# Shaping an antibody Fv against a putative phage repressor

The starting design was an antibody Fv, a paired heavy-chain and light-chain variable domain, with no reliably predicted position on its target. That target was a putative bacterial phage repressor, possibly just one domain of it.

Target sequence: MNEKILSLLKSARTSKQFTQKFVAEKLGVKGNTIGNYENGITEPDIDTFVKLCNLYEINYSDVLETAYGHPQDENNISIHEKELIKKYRQLTAEQQGAIENSIDYYIKANMKDESTENGEDPFENKVG

Starting design: VH: EVQLVESGGGLVQPGGSLRLSCAASGYTFSKHAINWVRQAPGKGLEWMGWIHAYNGETIYADSVKGRFTFSLDTSKSTAYLQMNSLRAEDTAVYYCARLEFFTGLGYWGQGTLVTVSS VL: DIQMTQSPSSLSASVGDRVTITCKASQNILKILAWYQQKPGKAPKALIYSASYLQSGVPYRFSGSGSGTDFTLTISSLQPEDFATYYCQQQYSDRSTFGQGTKVEIK

Backbone model:
């Protein structure tokens, strides 16, 4: 199993501040089983991995995406950006299209100002 | 909407006792631990330990073990820090905190000042 | 307990400078390390979790890297609001520990 996944599972457990003993009891496994997973000595099967994620209240797809689908040094997506996506998803398709057109418009406006420093910061105030 | 609010700080003489409260709201209290962290004036953060509201388990830092006790009142969603045999070096701002891995922000209270002075 | 040693203890820098703060663990903690910012009279504010992931609302000029025992917080272009004290914290052990802090001051 990917070492990044093991690190994320251990961090999730310690963030919930569950002891390894408590987790082992909740899963009905032997006392050293959780430690063995976290140290990479043994590997949980997929059912156990999902149970651990559920106990720790983390989304197993986010764990996998973090480990495999995310370039570590280039793309730190902020929680603010995640919240923006959540708001976008609450819109109708027509409203989403209007927002996308506005984004495209401002991107083109910034390209025209490449030589002039228009003074609008794309991140300033996050003004619609 | 998670909120932690410390209270009970104040001036106390050396050798005295004081109980701090950490009132929690906006989440299921029984699912999380409450951490205690203190900071002496001009100094760094010192982790003191935690108490888990699920089962009452505690872990104490060596610096506070024996003199300080964590407890809970789950019916009030409140954690307590009982401090006994207070010393001048216990003068600090005391925080309670709930730390999160994937949900973004660690949740901290505003802190409560304890001053141990003659 | 796992000791976390920050370097430097303090630094002076100007607005626009690139600032690098290091944190060294006394044993392998994988990537289970967080960074916090604290301004005088305020509670700490989480910046980075799992060594490299930004918390919500944290500007992209902040970045974190490292694994194992050696970790780095970088501010690519220091801003006036970034003058503060920074702490690392390991959450690898059930007995968490903080670094001693790094104060970033105006030059």
């Amino acid at each position: 199993m990917n070492e990044k996944i093991l690190s994320l599972l251990k961090s999730a457990r310690t963030s919930k501040q569950f002891t390894q003993k408590f987790v082992a009891e909740k899963l009905g496994v032997k006392g050293n089983t959780i430690g063995n997973y976290e140290n990479g000595i043994t590997e949980p099967d997929i059912d156990t991995f999902v149970k651990l994620c559920n106990l720790y209240e983390i989304n197993y797809s986010d764990v996998l995406e973090t480990a495999y689908g995310h370039p570590q040094d280039e793309n730190n997506i902020s929680i603010h950006e995640k919240e923006l996506i959540k708001k976008y998803r609450q819109l109708t398709a027509e409203q989403q299209g209007a927002i996308e057109n506005s984004i495209d418009y401002y991107i083109k406006a910034n390209m025209k100002d490449e030589s002039t420093e228009n003074g609008e910061d794309p991140f300033e105030n996050k003004v619609g | 909407e998670v909120q932690l609010v410390e209270s009970g700080g104040g001036l106390v003489q050396p050798g005295g006792s004081l109980r701090l409260s950490c009132a929690a709201s906006g989440y299921t209290f029984s699912k999380h631990a409450i951490n205690w962290v203190r900071q002496a004036p001009g100094k760094g953060l010192e982790w003191m330990g935690w108490i888990h509201a699920y089962n009452g388990e505690t872990i104490y830092a060596d610096s506070v073990k024996g003199r300080f006790t964590f407890s809970l009142d789950t019916s009030k969603s409140t954690a307590y820090l009982q401090m006994n045999s207070l010393r001048a070096e216990d003068t600090a701002v005391y925080y309670c905190a709930r730390l999160e891995f994937f949900t973004g922000l660690g949740y901290w209270g505003q802190g409560t000042l304890v001053t141990v002075s003659s | 307990d796992i000791q976390m040693t920050q370097s430097p203890s303090s630094l002076s820098a100007s607005v626009g400078d690139r600032v690098t703060i290091t944190c060294k663990a006394s044993q392998n903690i994988l990537k289970i390390l967080a960074w916090y910012q604290q301004k005088p009279g305020k509670a700490p504010k989480a910046l980075i979790y799992s060594a490299s992931y930004l918390q919500s609302g944290v500007p992209y000029r902040f970045s974190g890297s490292g694994s194992g025992t050696d970790f780095t917080l970088t501010i690519s272009s220091l801003q006036p609001e970034d003058f503060a004290t920074y702490y690392c914290q390991q959450q690898y052990s059930d007995r968490s520990t903080f670094g001693q802090g790094t104060k970033v001051e105006i030059k």

All structures and binding outcomes here were predicted by computer, not measured. Each variant was built on and compared with the incumbent, the best design up to that point. Numbering runs sequentially along each chain.

## 1. Heavy-chain W50V

A small, branched valine replaced the tryptophan in CDR-H2, whose contacts were unknown. Computed binding went down, and the starting design was kept. The variant also lacked a dependable pose, so contacts could not explain the drop, though losing a broad aromatic surface may have mattered.

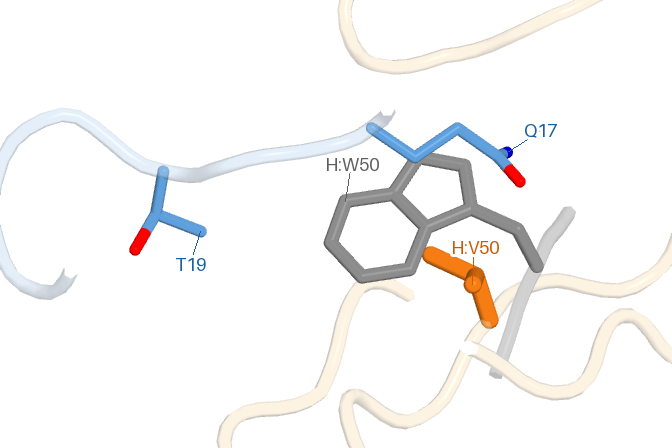
Heavy-chain W50V near target Q17 and T19, with the old side chain gray, the new one orange and target residues blue. The close-ups each come from a single predicted structure, whose polar contacts are dashed; a bond that most other predictions lack is treated as absent in the text.

## 2. Heavy-chain Y54F

This substitution removed the hydroxyl from a CDR-H2 tyrosine with no established partners. Computed binding held about level, leaving the incumbent in place. The phenylalanine lay against target F22, a contact either aromatic ring could plausibly make.

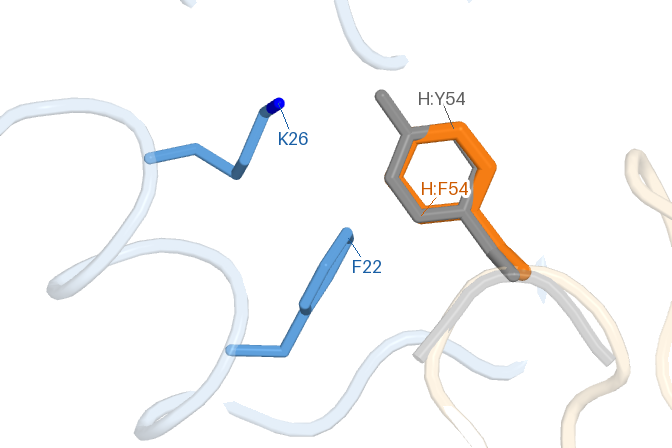
Heavy-chain Y54F with target F22 and K26, the old binder laid onto the new pose.

## 3. Heavy-chain F101L

In CDR-H3, a phenylalanine whose contacts were likewise unknown became leucine. Computed binding went up, and the variant became the incumbent. It had a credible pose, with the leucine against target A12 and I58. A smaller, more flexible hydrophobic side chain may have fitted this nonpolar patch more easily than a ring.

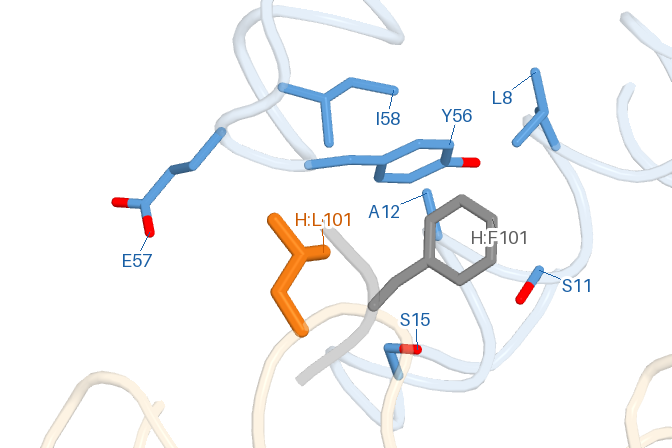
Heavy-chain F101L among target L8, S11, A12, S15, Y56, E57 and I58.

## 4. Heavy-chain E57H

Histidine replaced a CDR-H2 glutamate that had packed against target T19 and hydrogen-bonded to it. The variant was dropped because computed binding fell. Its pose became uncertain, perhaps because the ring could not reproduce the glutamate's reach and hydrogen bond.

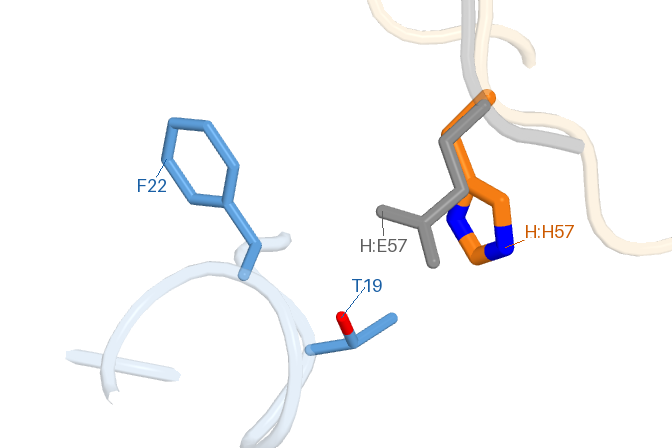
Heavy-chain E57H beside target T19 and F22.

## 5. Heavy-chain L99N

The CDR-H3 leucine resting against target S15 and Q17 became asparagine, similar in size but polar. Computed binding rose sharply, making this the new incumbent. The asparagine still packed against target Q17 and added a hydrogen bond to the backbone of target S15, although heavy-chain L101 lost touch with target A12. The likely benefit was that an amide satisfied a polar backbone group that leucine could only cover.

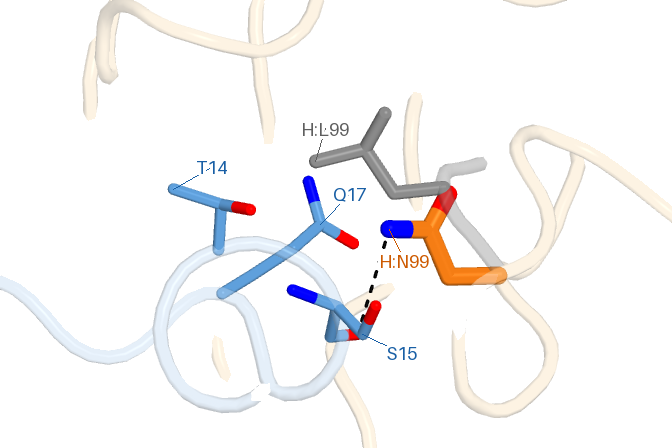
Heavy-chain L99N with target T14, S15 and Q17.

## 6. Heavy-chain K31Y + heavy-chain F102L + light-chain I32P

Heavy-chain K31 in CDR-H1 had formed a salt bridge with target E57. Heavy-chain F102 in CDR-H3 had packed against target L8, S11, A12 and I58, with a backbone hydrogen bond to target S15. Light-chain I32 in CDR-L1 had leaned on target K10. With all three replaced, computed binding went down steeply, and the incumbent stayed.

The pose shifted. The tyrosine only grazed target F18, the leucine target E83, and the proline target S11 and S15. Heavy-chain H52 lost its hold on target K16, Q17 and F18, while light-chain Q91 and Y92 gained backbone hydrogen bonds to target T14. Losing both a charge pair and a hydrophobic anchor probably hurt, but no single substitution could be blamed.

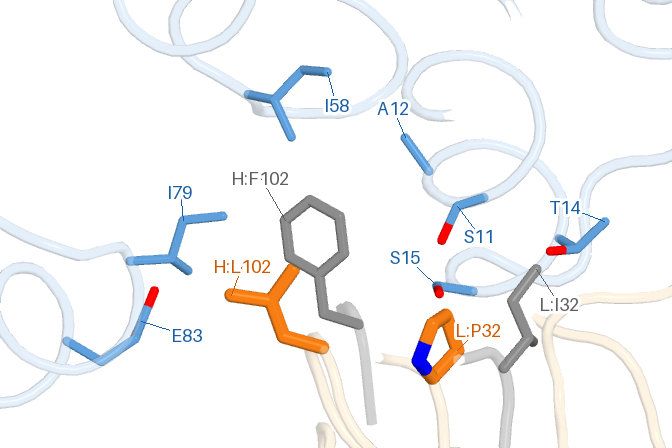
Heavy-chain F102L and light-chain I32P with target S11, A12, T14, S15, I58, I79 and E83.

## 7. Heavy-chain L101F + light-chain Y49R + light-chain Y92R

Heavy-chain L101, which touched target I58, reverted to phenylalanine. Arginines replaced light-chain Y49, a framework residue without a steady target contact, and light-chain Y92 in CDR-L3, which packed against target K10. A large fall in computed binding ruled the variant out. No reliable pose remained. The reversion undid an earlier gain, and a positive charge near target K10 may have been repelled, but these effects were not separated.

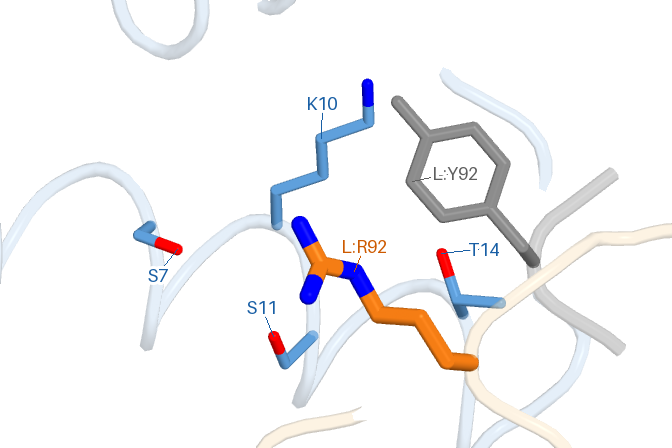
Light-chain Y92R near target S7, K10, S11 and T14.

## 8. Light-chain L30Y

Tyrosine replaced a CDR-L1 leucine that had only brushed target S7 and K10. Computed binding declined, and the leucine was retained. Yet the tyrosine hydrogen-bonded to target E3 and packed against target E3 and S7. Heavy-chain L101 also reached target K16, and light-chain Q91 gained a backbone hydrogen bond to target T14, while light-chain I32 lost target K10. These mostly added contacts did not explain the decline.

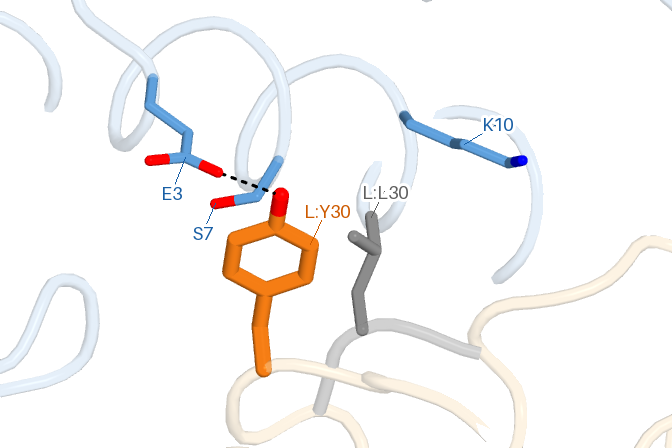
Light-chain L30Y with target E3, S7 and K10.

## 9. Heavy-chain N99L + light-chain Y92I + light-chain D94E

Heavy-chain N99 had bonded to the target S15 backbone and packed against target Q17. In CDR-L3, light-chain Y92 had rested on target K10, and light-chain D94 had touched target T19 and formed a salt bridge with target R13. Computed binding went down by a wide margin, so none of the substitutions was kept.

The isoleucine preserved its contact, but the leucine lacked the hydrogen bond, and the longer glutamate lost the salt bridge despite keeping the charge. Heavy-chain L101 also slipped off target I58, and heavy-chain F102 off target L8 and S11. The two missing polar links were plausible causes.

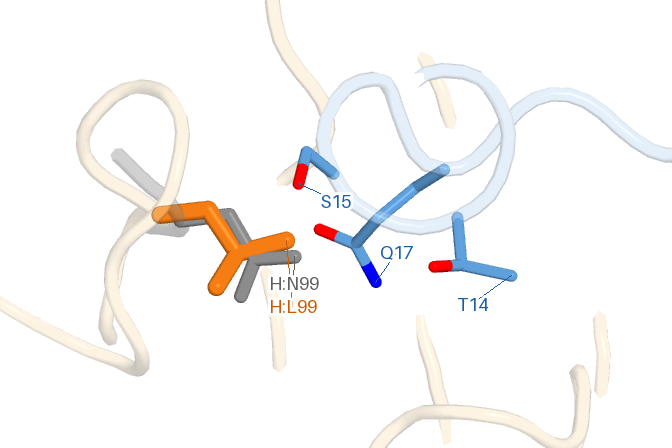
Heavy-chain N99L beside target T14, S15 and Q17.

## 10. Heavy-chain N35S + heavy-chain Y54N + light-chain Y53W

Heavy-chain N35 in CDR-H1 had hydrogen-bonded to target Q17. Heavy-chain Y54 had packed against target F22 and K26, hydrogen-bonding to the lysine. Light-chain Y53 in CDR-L2 had no consistent partner. The combination sent computed binding far down and was discarded. Its pose was uncertain. Serine may have been too short to reach target Q17, and asparagine offered no ring for target F22.

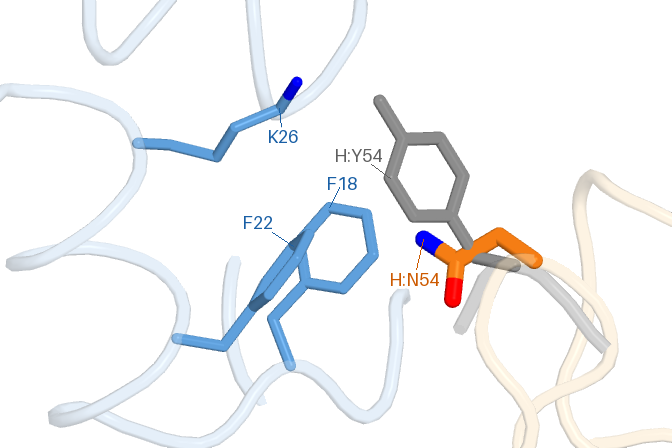
Heavy-chain Y54N with target F18, F22 and K26, the variant laid onto the earlier design's pose.

## 11. Heavy-chain N35S + heavy-chain T103P + light-chain Y53W

Heavy-chain N35, the partner of target Q17, and the unengaged light-chain Y53 were replaced as before. This time proline also replaced heavy-chain T103, which had skimmed target S15. Computed binding dropped heavily, and the incumbent stood. Again there was no dependable pose. The two shared substitutions came under suspicion, although proline could also have distorted CDR-H3.

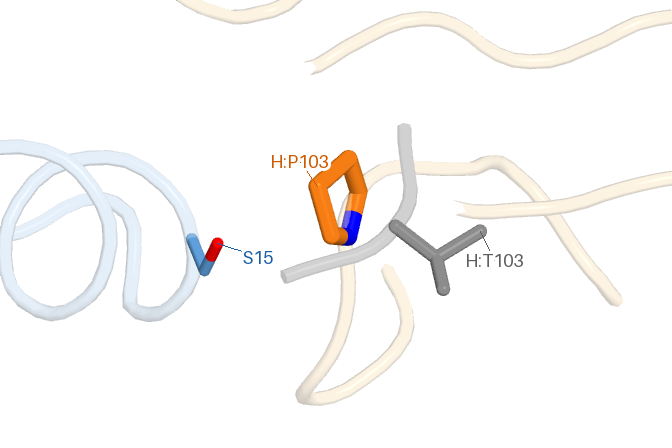
Heavy-chain T103P next to target S15.

## 12. Light-chain Y92I

The tyrosine lying against target K10 became isoleucine, now without accompanying substitutions. Computed binding was essentially unchanged, and so the incumbent remained. Isoleucine made the same contact, suggesting that nonpolar packing along the lysine sufficed. This also made it an unlikely main cause of the fall in variant 9.

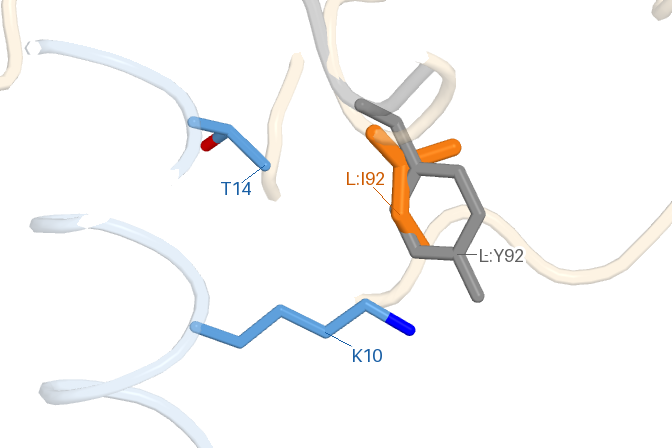
Light-chain Y92I with target K10 and T14.

## 13. Light-chain Q91L

Leucine replaced a CDR-L3 glutamine in marginal contact with target T14. Down went computed binding, and the glutamine stayed. The leucine's backbone hydrogen-bonded to target T14, but such a bond needs no particular side chain. The contacts left the loss unexplained.

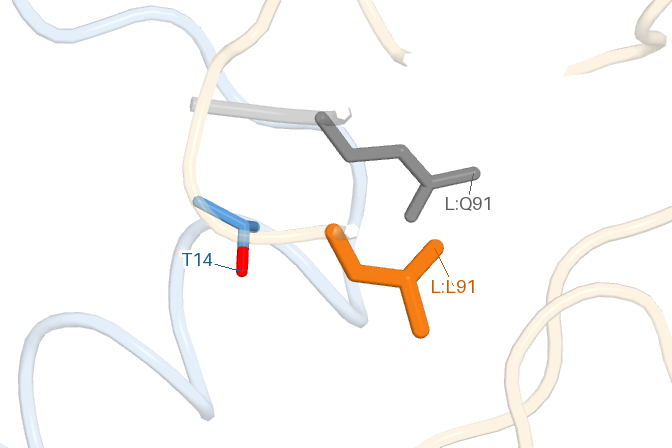
Light-chain Q91L beside target T14.

## 14. Heavy-chain N55D + heavy-chain E57D + light-chain Y53F

In CDR-H2, heavy-chain N55 had packed against target F22, and heavy-chain E57 had packed against and hydrogen-bonded to target T19. Light-chain Y53 had no stable contact. Computed binding decreased, and the variant was set aside. Both aspartates barely reached those partners, and the phenylalanine remained unengaged. A shortened acid near target T19 and a new charge near target F22 may each have contributed.

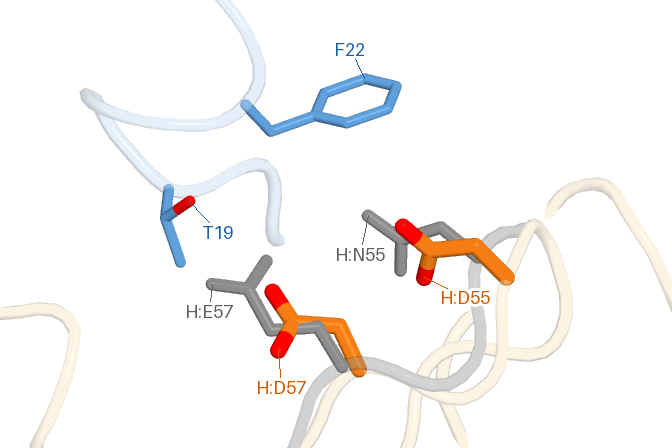
Heavy-chain E57D and N55D with target T19 and F22.

## 15. Heavy-chain T103Q + light-chain L30Y + light-chain Y92I

Heavy-chain T103 had lightly touched target S15, light-chain L30 had brushed target S7 and K10, and light-chain Y92 had packed against target K10. Computed binding went up, and this variant took over as the incumbent.

The glutamine still only grazed target S15. The tyrosine engaged target E3 and S7 as in variant 8, with the same accompanying contact changes, and the isoleucine now covered target S11 as well as K10. Alone, the tyrosine had lowered computed binding and the isoleucine had been neutral, while the glutamine was never tested separately. The gain could therefore be credited only to the combination.

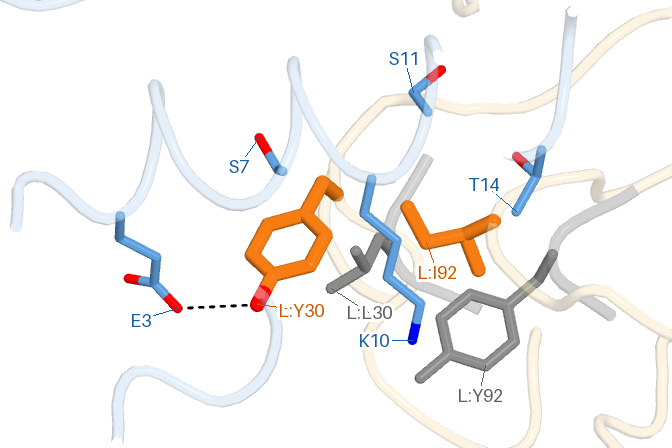
Light-chain Y92I and L30Y with target E3, S7, K10, S11 and T14.

## What the target wants from a binder

Variant 15 was the best design overall, with a confidently modelled interface and computed binding far above the start. It carried heavy-chain L99N + F101L + T103Q and light-chain L30Y + Y92I.

Final design: VH: EVQLVESGGGLVQPGGSLRLSCAASGYTFSKHAINWVRQAPGKGLEWMGWIHAYNGETIYADSVKGRFTFSLDTSKSTAYLQMNSLRAEDTAVYYCARNELFQGLGYWGQGTLVTVSS VL: DIQMTQSPSSLSASVGDRVTITCKASQNIYKILAWYQQKPGKAPKALIYSASYLQSGVPYRFSGSGSGTDFTLTISSLQPEDFATYYCQQQISDRSTFGQGTKVEIK

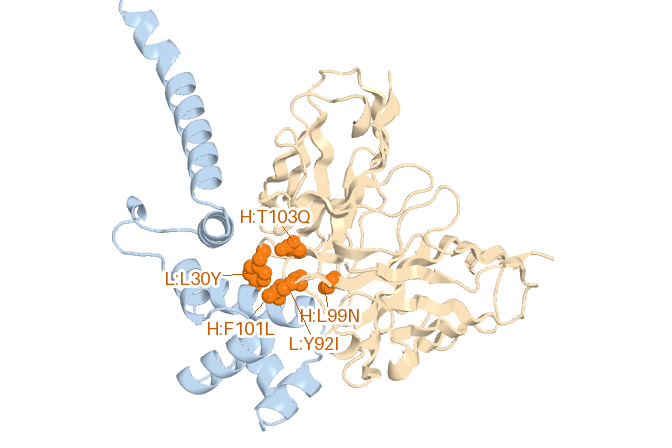
The whole final complex, target pale blue and binder pale orange, with side chains that differ from the start as orange spheres.

The predictions favored polar partners around target S15 and Q17, supplied by the amides of heavy-chain N99 and N35, with heavy-chain A33, W50 and H52 packed around target Q17. Nearby they favored hydrophobic side chains: heavy-chain F102 against target L8, S11, A12 and I58, and leucine rather than phenylalanine at heavy-chain 101, which ended against target K16.

Around this center, the favored design kept an aromatic ring at heavy-chain 54 for target F22 and K26, and a glutamate at heavy-chain 57 for target T19. Salt bridges joined heavy-chain K31 to target E57 and light-chain D94 to target R13. Light-chain 92 accepted tyrosine or isoleucine against target K10, whereas light-chain Y30, reaching target E3 and S7, was favored only in combination.

Among single substitutions, the predictions argued against valine at heavy-chain 50, histidine at heavy-chain 57, and leucine at heavy-chain 99 or light-chain 91. More tentatively, since the evidence came from combinations, they discouraged introducing prolines into these loops, placing arginine near target K10, or changing the length of side chains that already made a polar link.